# Nanobody mutations against a clostridial sigma-70 region 4 protein

A phenylalanine stood out among the lysines and acidic side chains of the helical site studied here. The target was an RNA polymerase sigma-70 region 4 domain-containing protein from Clostridium, possibly represented by only one domain. Nothing was tested in the laboratory: all structures and effects on binding were model predictions.

Target sequence: MNYSEVKNMLYNYKYLKIKLNDINLILNSNIDIGIDKEKLRSIKPIIENKLQIINNAIDVLDPKEKELVDYIFFNKGKNRHFAIKNNIDESTVGRRKRKIINKLTTLITQ

Starting nanobody: QVQLQESGGGLVQAGGSLRLSCTASGRTFFANRMGWFRQAPGKEREFVATVNLNSGSTDYADSVKGRFTISRDNAKNTVYLQMNSLKPEDTAVYYCAASEGFYAGRVEYYGYWGQGTQVTVSS

Folding the sequences together gives this model.
Amino acid sequence: MNYSEVKNMLYNYKYLKIKLNDINLILNSNIDIGIDKEKLRSIKPIIENKLQIINNAIDVLDPKEKELVDYIFFNKGKNRHFAIKNNIDESTVGRRKRKIINKLTTLITQ
Amino acid sequence: QVQLQESGGGLVQAGGSLRLSCTASGRTFFANRMGWFRQAPGKEREFVATVNLNSGSTDYADSVKGRFTISRDNAKNTVYLQMNSLKPEDTAVYYCAASEGFYAGRVEYYGYWGQGTQVTVSS
Repeated sequence: MNYSEVKNMLYNYKYLKIKLNDINLILNSNIDIGIDKEKLRSIKPIIENKLQIINNAIDVLDPKEKELVDYIFFNKGKNRHFAIKNNIDESTVGRRKRKIINKLTTLITQ
Repeated sequence: QVQLQESGGGLVQAGGSLRLSCTASGRTFFANRMGWFRQAPGKEREFVATVNLNSGSTDYADSVKGRFTISRDNAKNTVYLQMNSLKPEDTAVYYCAASEGFYAGRVEYYGYWGQGTQVTVSS
């Protein structure tokens, strides 16, 4: 994954988890709703691998970096509110966001 | 959507042990961390222990480190808190909590909570 893909993955993290759960519900269901289950079986491991890769990389982050990921990327929190909560400038939040994406990109590509 | 049910609380003498359990039901796929917080009368709810459900990595409050052990059984959607060498200061209501994030140490990052189980340690 490159920088842009990691950023996109962080902002869409919860969506990917929901999508994986929906695929699992469909594949474990006996109800035929006109969905191509073989296509879902081919997509499932791709999503699982992406989530495993990003989960492992995020777990290496320090606690303050993890807090920013949770607040900003996962919960779509505003930079201004995170800055106030942590007694830092809003511009510092922007810089920390970019540093985290760069660090995760490096961890994933290494 | 996630329901958490604690069990295993009770009365125990100082120096004794208890094992707490927390079983998650519902859409547990959202949780990346589960853990334990506690609240003594007149005090704020405080962090005790947490485990990353993906990696198995753990974090502990300094006050319980070396005495308490958190573990997981992902097949049963259950986490355990083994509490050894209990002290009267450990007396509290213990709450199971789950988080969709990765940050361990703050109450506000845990979106799912059980009803609590009382632990009482007598001297």

Residues are numbered sequentially along each chain, without an antibody numbering scheme. All mutations were in the nanobody's binding loops (CDR1, CDR2 and CDR3), and each step was made on, and compared with, the best design so far.

## 1. Phe29Tyr

In CDR1, Phe29 lay against target Lys17, Ile18 and Asn21, with a backbone hydrogen bond to Lys17. The predicted effect of tyrosine was neutral, and Phe29 stayed. Tyr29 gained a hydrogen bond to Asn21 but left Ile18, while nanobody Arg106 lost its salt bridge to target Glu67. These gains and losses may have cancelled.

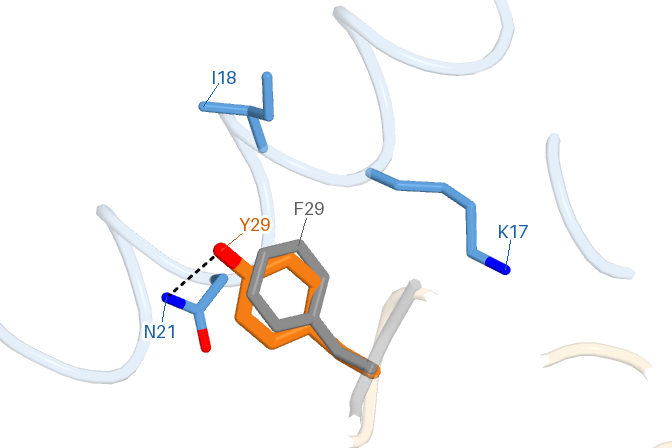
Phe29Tyr beside target Lys17, Ile18 and Asn21, with the old side chain in gray, the new one in orange and target residues in blue. In every panel, a dashed line is a polar contact in that particular model; the discussion ignores those that don't recur across predictions.

## 2. Ser55Tyr

Ser55 in CDR2 formed a hydrogen bond to target Asp59. With tyrosine the modelled interface deteriorated, and the mutation was dropped. The variant could not be placed reliably, but a bulky ring may not fit where a small hydroxyl group met the carboxylate.

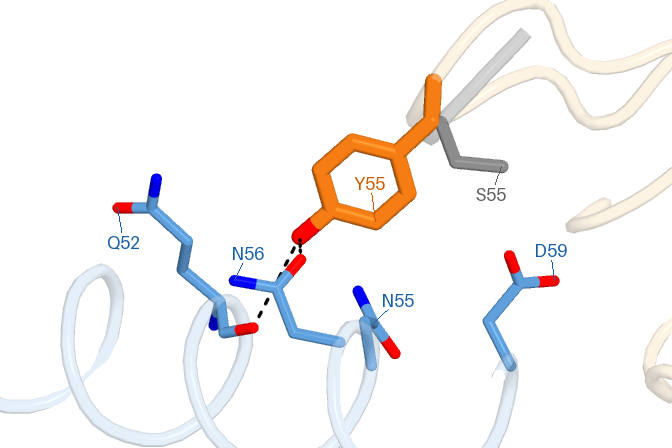
Ser55Tyr with target Gln52, Asn55, Asn56 and Asp59.

## 3. Phe102Thr

Phe102 in CDR3 nestled among target Tyr13, Asn55, Ile58, Lys66 and Phe74, its backbone hydrogen-bonded to Asp70. Threonine had a strongly negative predicted effect and was rejected. No dependable binding arrangement emerged, probably because a short, polar side chain could not replace the ring's broad nonpolar contact.

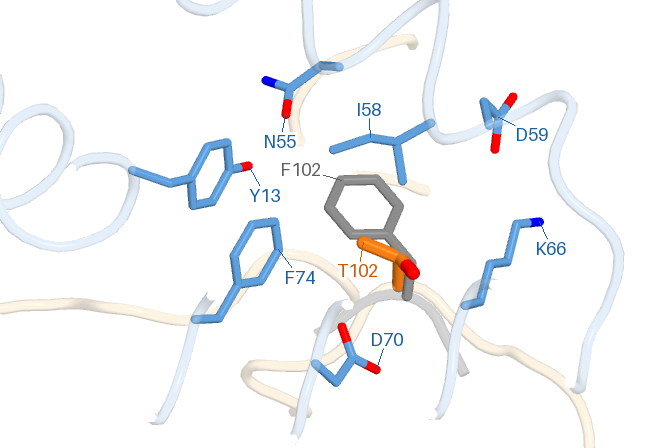
Phe102Thr among target Tyr13, Asn55, Ile58, Lys66, Asp70 and Phe74.

## 4. Phe30Leu

The ring of CDR1 Phe30 rested on target Ile18. Leucine improved the modelled interface greatly and was carried forward. Leu30 only grazed target Lys14 and Lys17, while nanobody Asn32 gained packing against target Tyr13. So little new contact hardly explained the gain, although removing a rigid ring may have let the loop settle better.

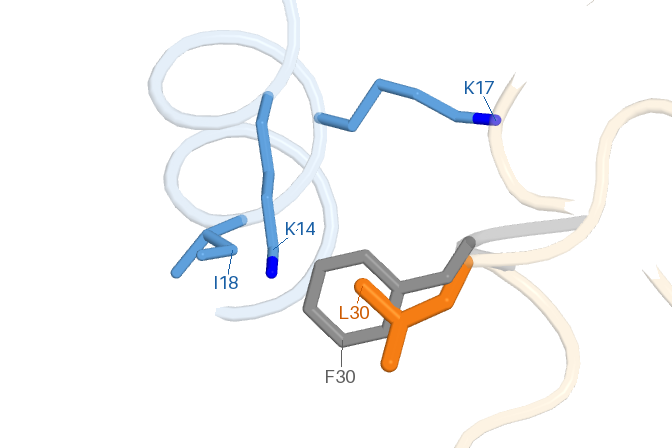
Phe30Leu near target Lys14, Lys17 and Ile18.

## 5. Ala31Ile and Ser57Arg

Ala31 in CDR1 made marginal contact with target Lys17, and Ser57 in CDR2 hydrogen-bonded to target Asp59. The predicted effect of the pair was positive, and both mutations entered the best design so far. Ile31 remained peripheral. Arg57 lay against Asp59 and formed a salt bridge with it, despite approaching the like-charged target Lys66, and nanobody Asn32 lost its packing on Tyr13. Arginine was a plausible partner for the aspartate, but neither mutation could be credited separately.

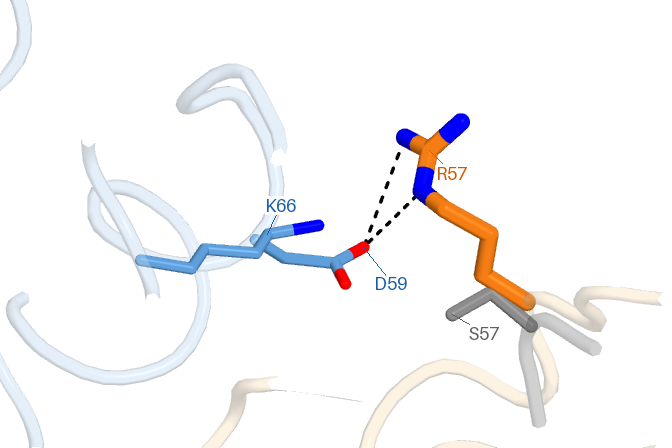
Ser57Arg with target Asp59 and Lys66.

## 6. Leu30Arg and Phe102Tyr

In the best design so far, Leu30 touched target Lys14 and made a backbone hydrogen bond to Lys17, while Phe102 occupied the pocket lined by target Tyr13, Ile58 and Phe74. The modelled interface deteriorated sharply, and both mutations were discarded. The variant's position on the target was uncertain. Arginine may have been repelled by the lysines, or the tyrosine hydroxyl may have found no room in the pocket.

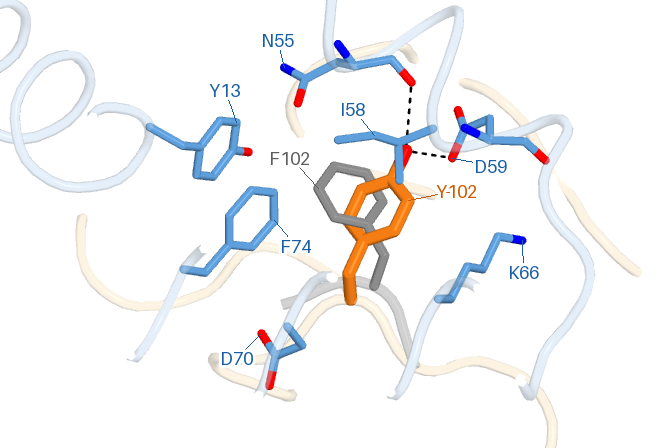
Phe102Tyr among target Tyr13, Ile58, Lys66, Asp70 and Phe74.

## 7. Phe29Tyr and Tyr109Arg

Phe29 still contacted target Lys17, Ile18 and Asn21. Tyr109 in CDR3 hydrogen-bonded to target Glu67 and lay across Glu67, Asp70, Tyr71 and Lys85. Together the mutations had a large negative predicted effect and were not kept. Tyr29 retained its backbone bond and its packing on Ile18 and Asn21. Arg109 traded all the tyrosine's contacts for a salt bridge to Asp70, and nanobody Glu108 lost its salt bridge to Lys85. Since Phe29Tyr alone had been neutral in an earlier design, losing the ring at 109 was the likelier cause.

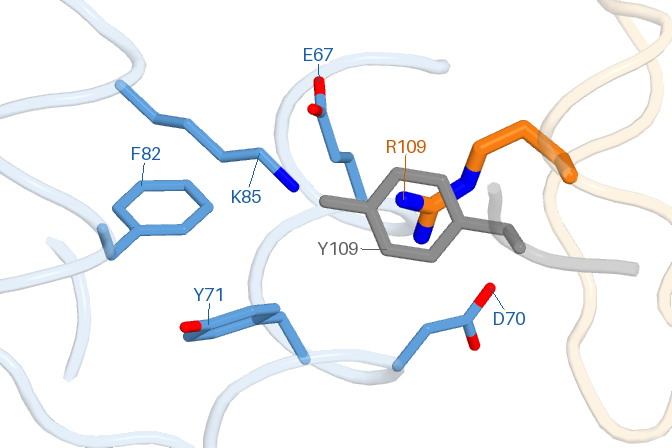
Tyr109Arg with target Glu67, Asp70, Tyr71, Phe82 and Lys85.

## 8. Tyr103Arg

Tyr103 in CDR3 leaned on target Pro63, Lys66 and Glu67, with a backbone hydrogen bond to Asp70. Arginine made the modelled interface deteriorate severely, so tyrosine stayed. Arg103 kept the packing and formed a salt bridge to Glu67, but the backbone bond disappeared, as did the bridge from nanobody Arg106 to Glu67. The new ion pair thus merely replaced another, and the lost backbone bond may have been costly.

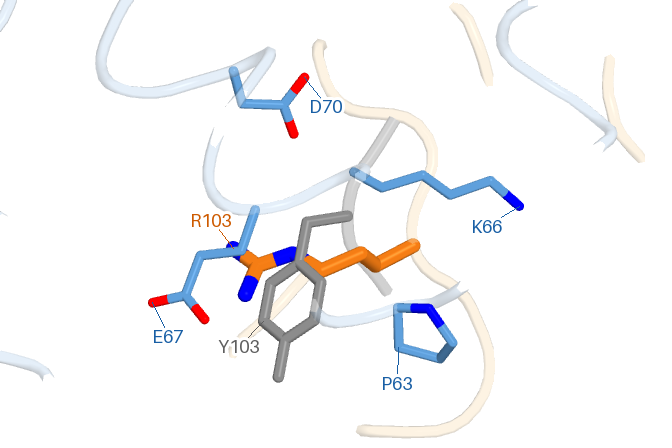
Tyr103Arg beside target Pro63, Lys66, Glu67 and Asp70.

## 9. Leu30Glu and Gly101Asn

Leu30 contacted target Lys14 and Lys17, and Gly101 in CDR3 just brushed target Asp70 and Phe74. The predicted effect was strongly negative, and the pair was rejected. No trustworthy complex was obtained, leaving the cause unresolved. A side chain at 101 may have crowded the target or distorted the loop next to Phe102, but glutamate could also have contributed.

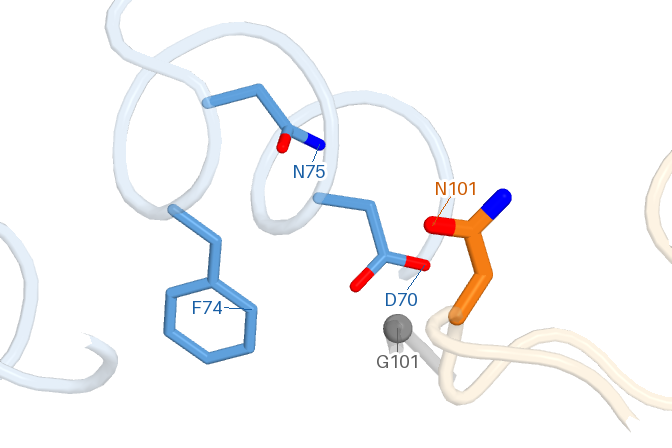
Gly101Asn near target Asp70, Phe74 and Asn75.

## 10. Phe29His and Ile31Glu

Phe29 covered target Lys17, Ile18 and Asn21, whereas Ile31 scarcely reached Lys17. A marked deterioration of the modelled interface followed, and neither mutation was retained. His29 kept the backbone bond and hydrogen-bonded to Asn21, but packed against Asn21 alone. Glu31 formed no salt bridge with Lys17, although nanobody Leu30 gained some packing there. Making both positions more polar may have sacrificed useful nonpolar surface.

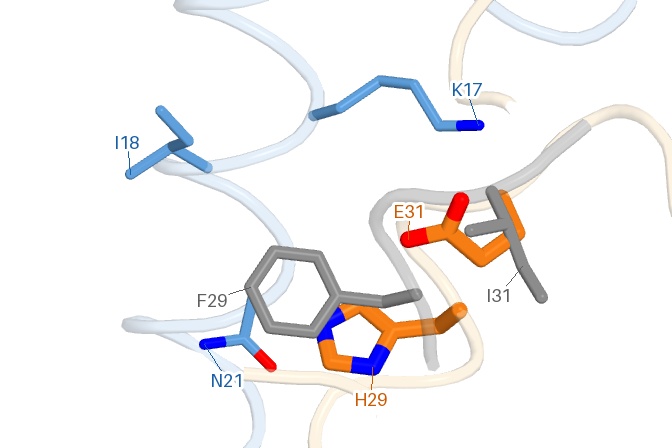
Phe29His and Ile31Glu with target Lys17, Ile18 and Asn21.

## 11. Tyr103Ala

Tyr103 spanned target Pro63, Lys66 and Glu67 while its backbone bonded to Asp70. With alanine the modelled interface improved, and this became the best design so far. Ala103 gave up Pro63 but preserved the other contacts, including the backbone bond. Nanobody Arg57 and Arg106 no longer approached target Lys66 and Lys85, respectively, and Arg106 lost its bridge to Glu67. The same three changes had accompanied Tyr103Arg, so they could not alone explain the gain. A small, neutral residue probably fitted more easily while holding the backbone against Asp70.

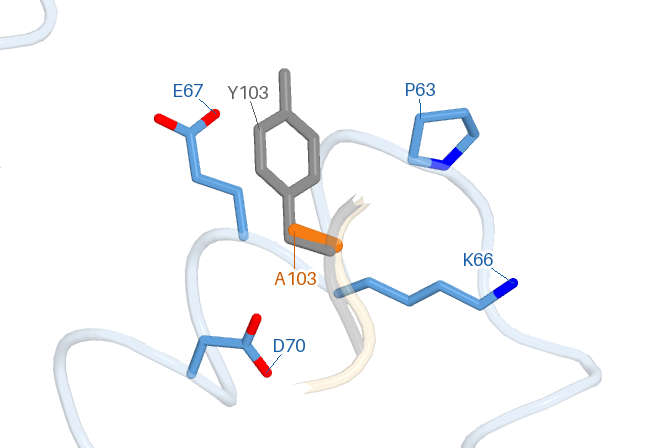
Tyr103Ala beside target Pro63, Lys66, Glu67 and Asp70.

## 12. Leu30Glu and Asn52Lys

Leu30 now made just its backbone hydrogen bond to target Lys17, and Asn52 in CDR2 hydrogen-bonded to target Asp59. The pair was negative in its predicted effect and was set aside. Glu30 kept the backbone bond without gaining an ion pair. Lys52 touched Asp59 but made neither a hydrogen bond nor a salt bridge, and nanobody Arg57 lost its own bridge to that residue. Packing also shifted elsewhere. Disturbed polar contacts around Asp59 offered a likely explanation, though the two mutations were not separated.

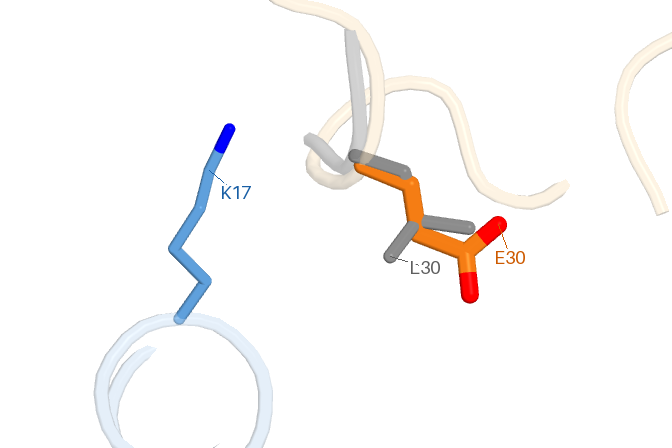
Leu30Glu next to target Lys17.

## 13. Arg57His

Arg57 lay against target Asp59 and formed a salt bridge with it. Histidine left the modelled interface essentially as good as before, and arginine was retained. His57 hardly reached Asp59, suggesting that the salt bridge added little in this design and cautioning against crediting it for the gain in step 5.

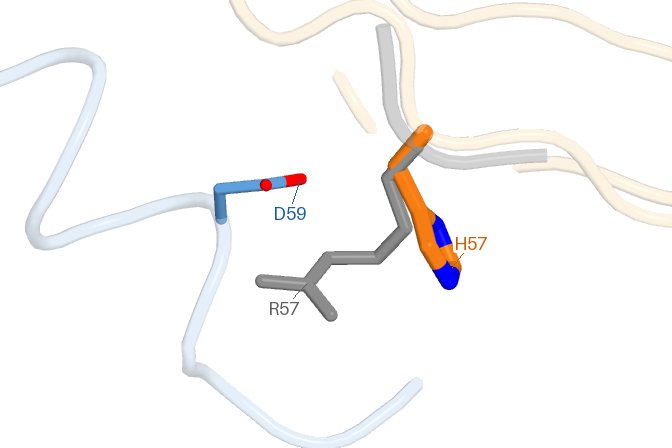
Arg57His next to target Asp59.

## 14. Ala103Glu

Ala103 touched target Lys66 and Glu67 and bonded to Asp70 through its backbone. The predicted effect of glutamate was negative, so alanine remained. Glu103 kept the backbone bond but lost contact with Lys66. Nanobody Arg106 regained both its bridge to Glu67 and its closeness to target Lys85, and nanobody Tyr109 packed against Asp70. An added carboxylate beside the acidic Glu67 and Asp70 was probably unfavorable.

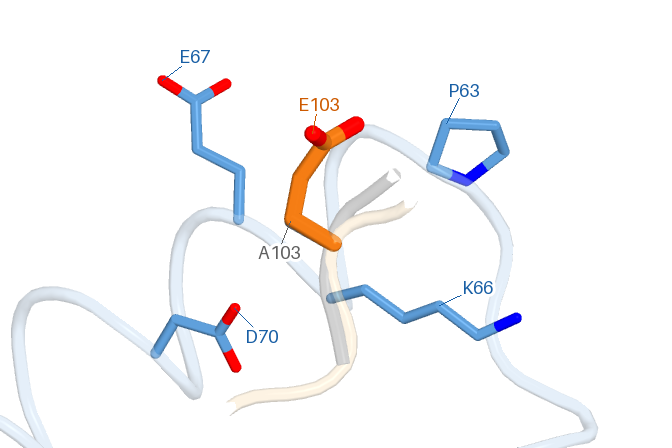
Ala103Glu beside target Pro63, Lys66, Glu67 and Asp70.

## 15. Phe29Trp

Phe29 rested on target Lys17, Ile18 and Asn21, with its backbone bonded to Lys17. Tryptophan had no appreciable predicted effect and was not adopted. Trp29 preserved all these contacts and added a hydrogen bond to Asn21. As with tyrosine, that bond brought no net benefit, perhaps because it competed with water.

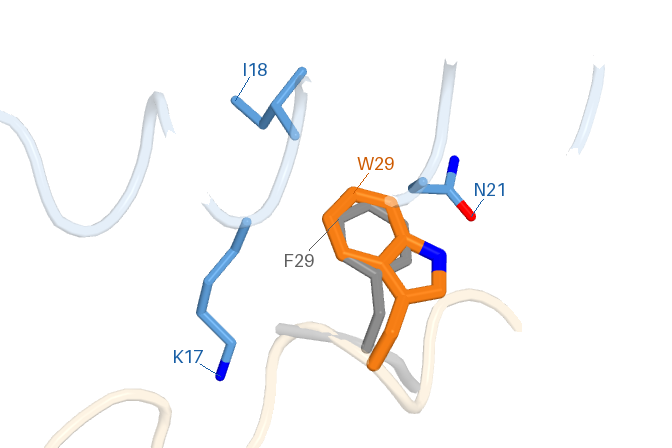
Phe29Trp beside target Lys17, Ile18 and Asn21.

## 16. Phe102Arg

Phe102 sat between target Tyr13, Asn55, Ile58, Lys66 and Phe74, with its backbone bonded to Asp70. The modelled interface deteriorated greatly with arginine, and the mutation was rejected. The model found no reliable placement. A flexible, charged side chain was presumably ill suited to a partly nonpolar pocket bordered by a lysine.

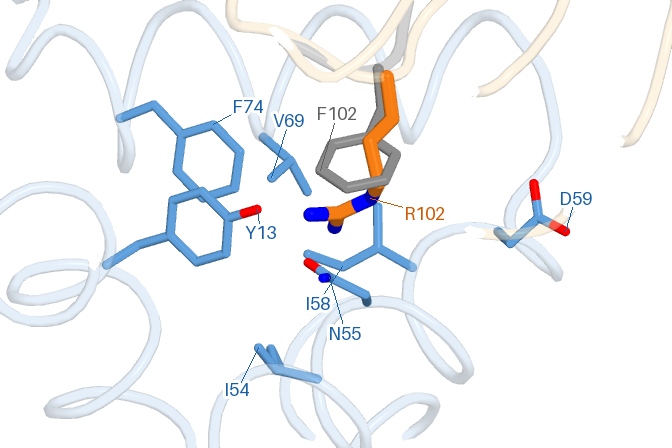
Phe102Arg, with the variant laid onto the earlier design's pose, among target Tyr13, Ile54, Asn55, Ile58, Val69 and Phe74.

## 17. Leu30Met and Asn54Arg

Leu30 made a backbone hydrogen bond to target Lys17, and Asn54 in CDR2 touched target Asn55. The combined predicted effect was about neutral, and neither mutation was carried forward. Met30 kept the bond and reached target Lys14, while Arg54 simply maintained the contact with Asn55. Both replacements appeared tolerable, although opposing effects could not be excluded.

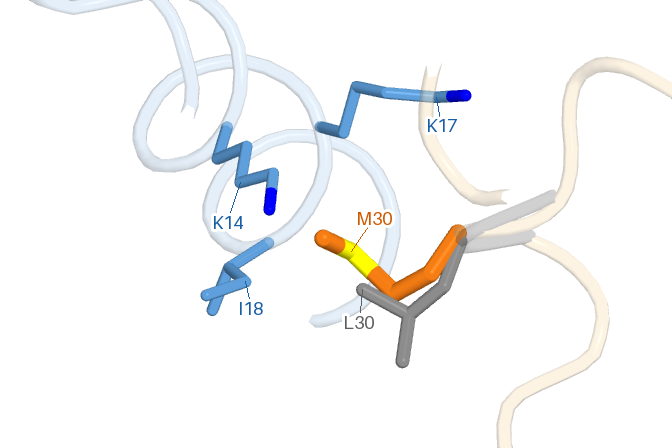
Leu30Met near target Lys14, Lys17 and Ile18.

## Final design and what the target favored

The best design overall came from step 11 and carried Phe30Leu, Ala31Ile, Ser57Arg and Tyr103Ala. Its modelled interface was greatly improved over the start and was predicted with confidence.

Final nanobody: QVQLQESGGGLVQAGGSLRLSCTASGRTFLINRMGWFRQAPGKEREFVATVNLNSGRTDYADSVKGRFTISRDNAKNTVYLQMNSLKPEDTAVYYCAASEGFAAGRVEYYGYWGQGTQVTVSS

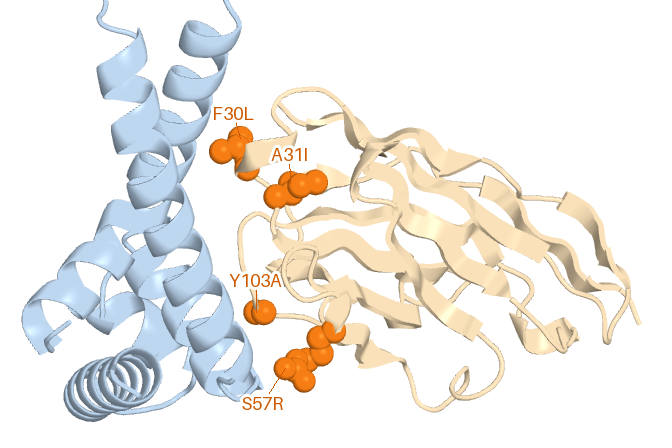
The final complex, with the target in pale blue, the nanobody in pale orange and side chains differing from the start as orange spheres.

In CDR3, the predictions favored phenylalanine at 102, filling the target's Tyr13, Ile58 and Phe74 pocket, and a small, neutral residue at 103, with both backbones bonded to target Asp70. Threonine or arginine at 102 and either charge at 103 were disfavored. Paired mutations suggested, less firmly, keeping Gly101, avoiding tyrosine at 102 and retaining Tyr109 against target Glu67.

In CDR1, the predictions favored a large aromatic residue at 29 over target Lys17, Ile18 and Asn21, and leucine rather than phenylalanine at 30, with methionine apparently tolerated. Charged residues at 30 or 31 appeared only in unfavorable pairs. Nanobody Asn32, bonded to target Tyr13 and Lys17, and Glu100, paired with target Lys14, persisted in the interface but were never varied.

In CDR2, the predictions favored compact hydrogen-bond donors at 52 and 55 for target Asp59, and argued against a bulky ring at 55, while 57 accepted arginine or histidine. Across the site, they favored preserving nonpolar fit and backbone hydrogen bonds over adding salt bridges at their expense.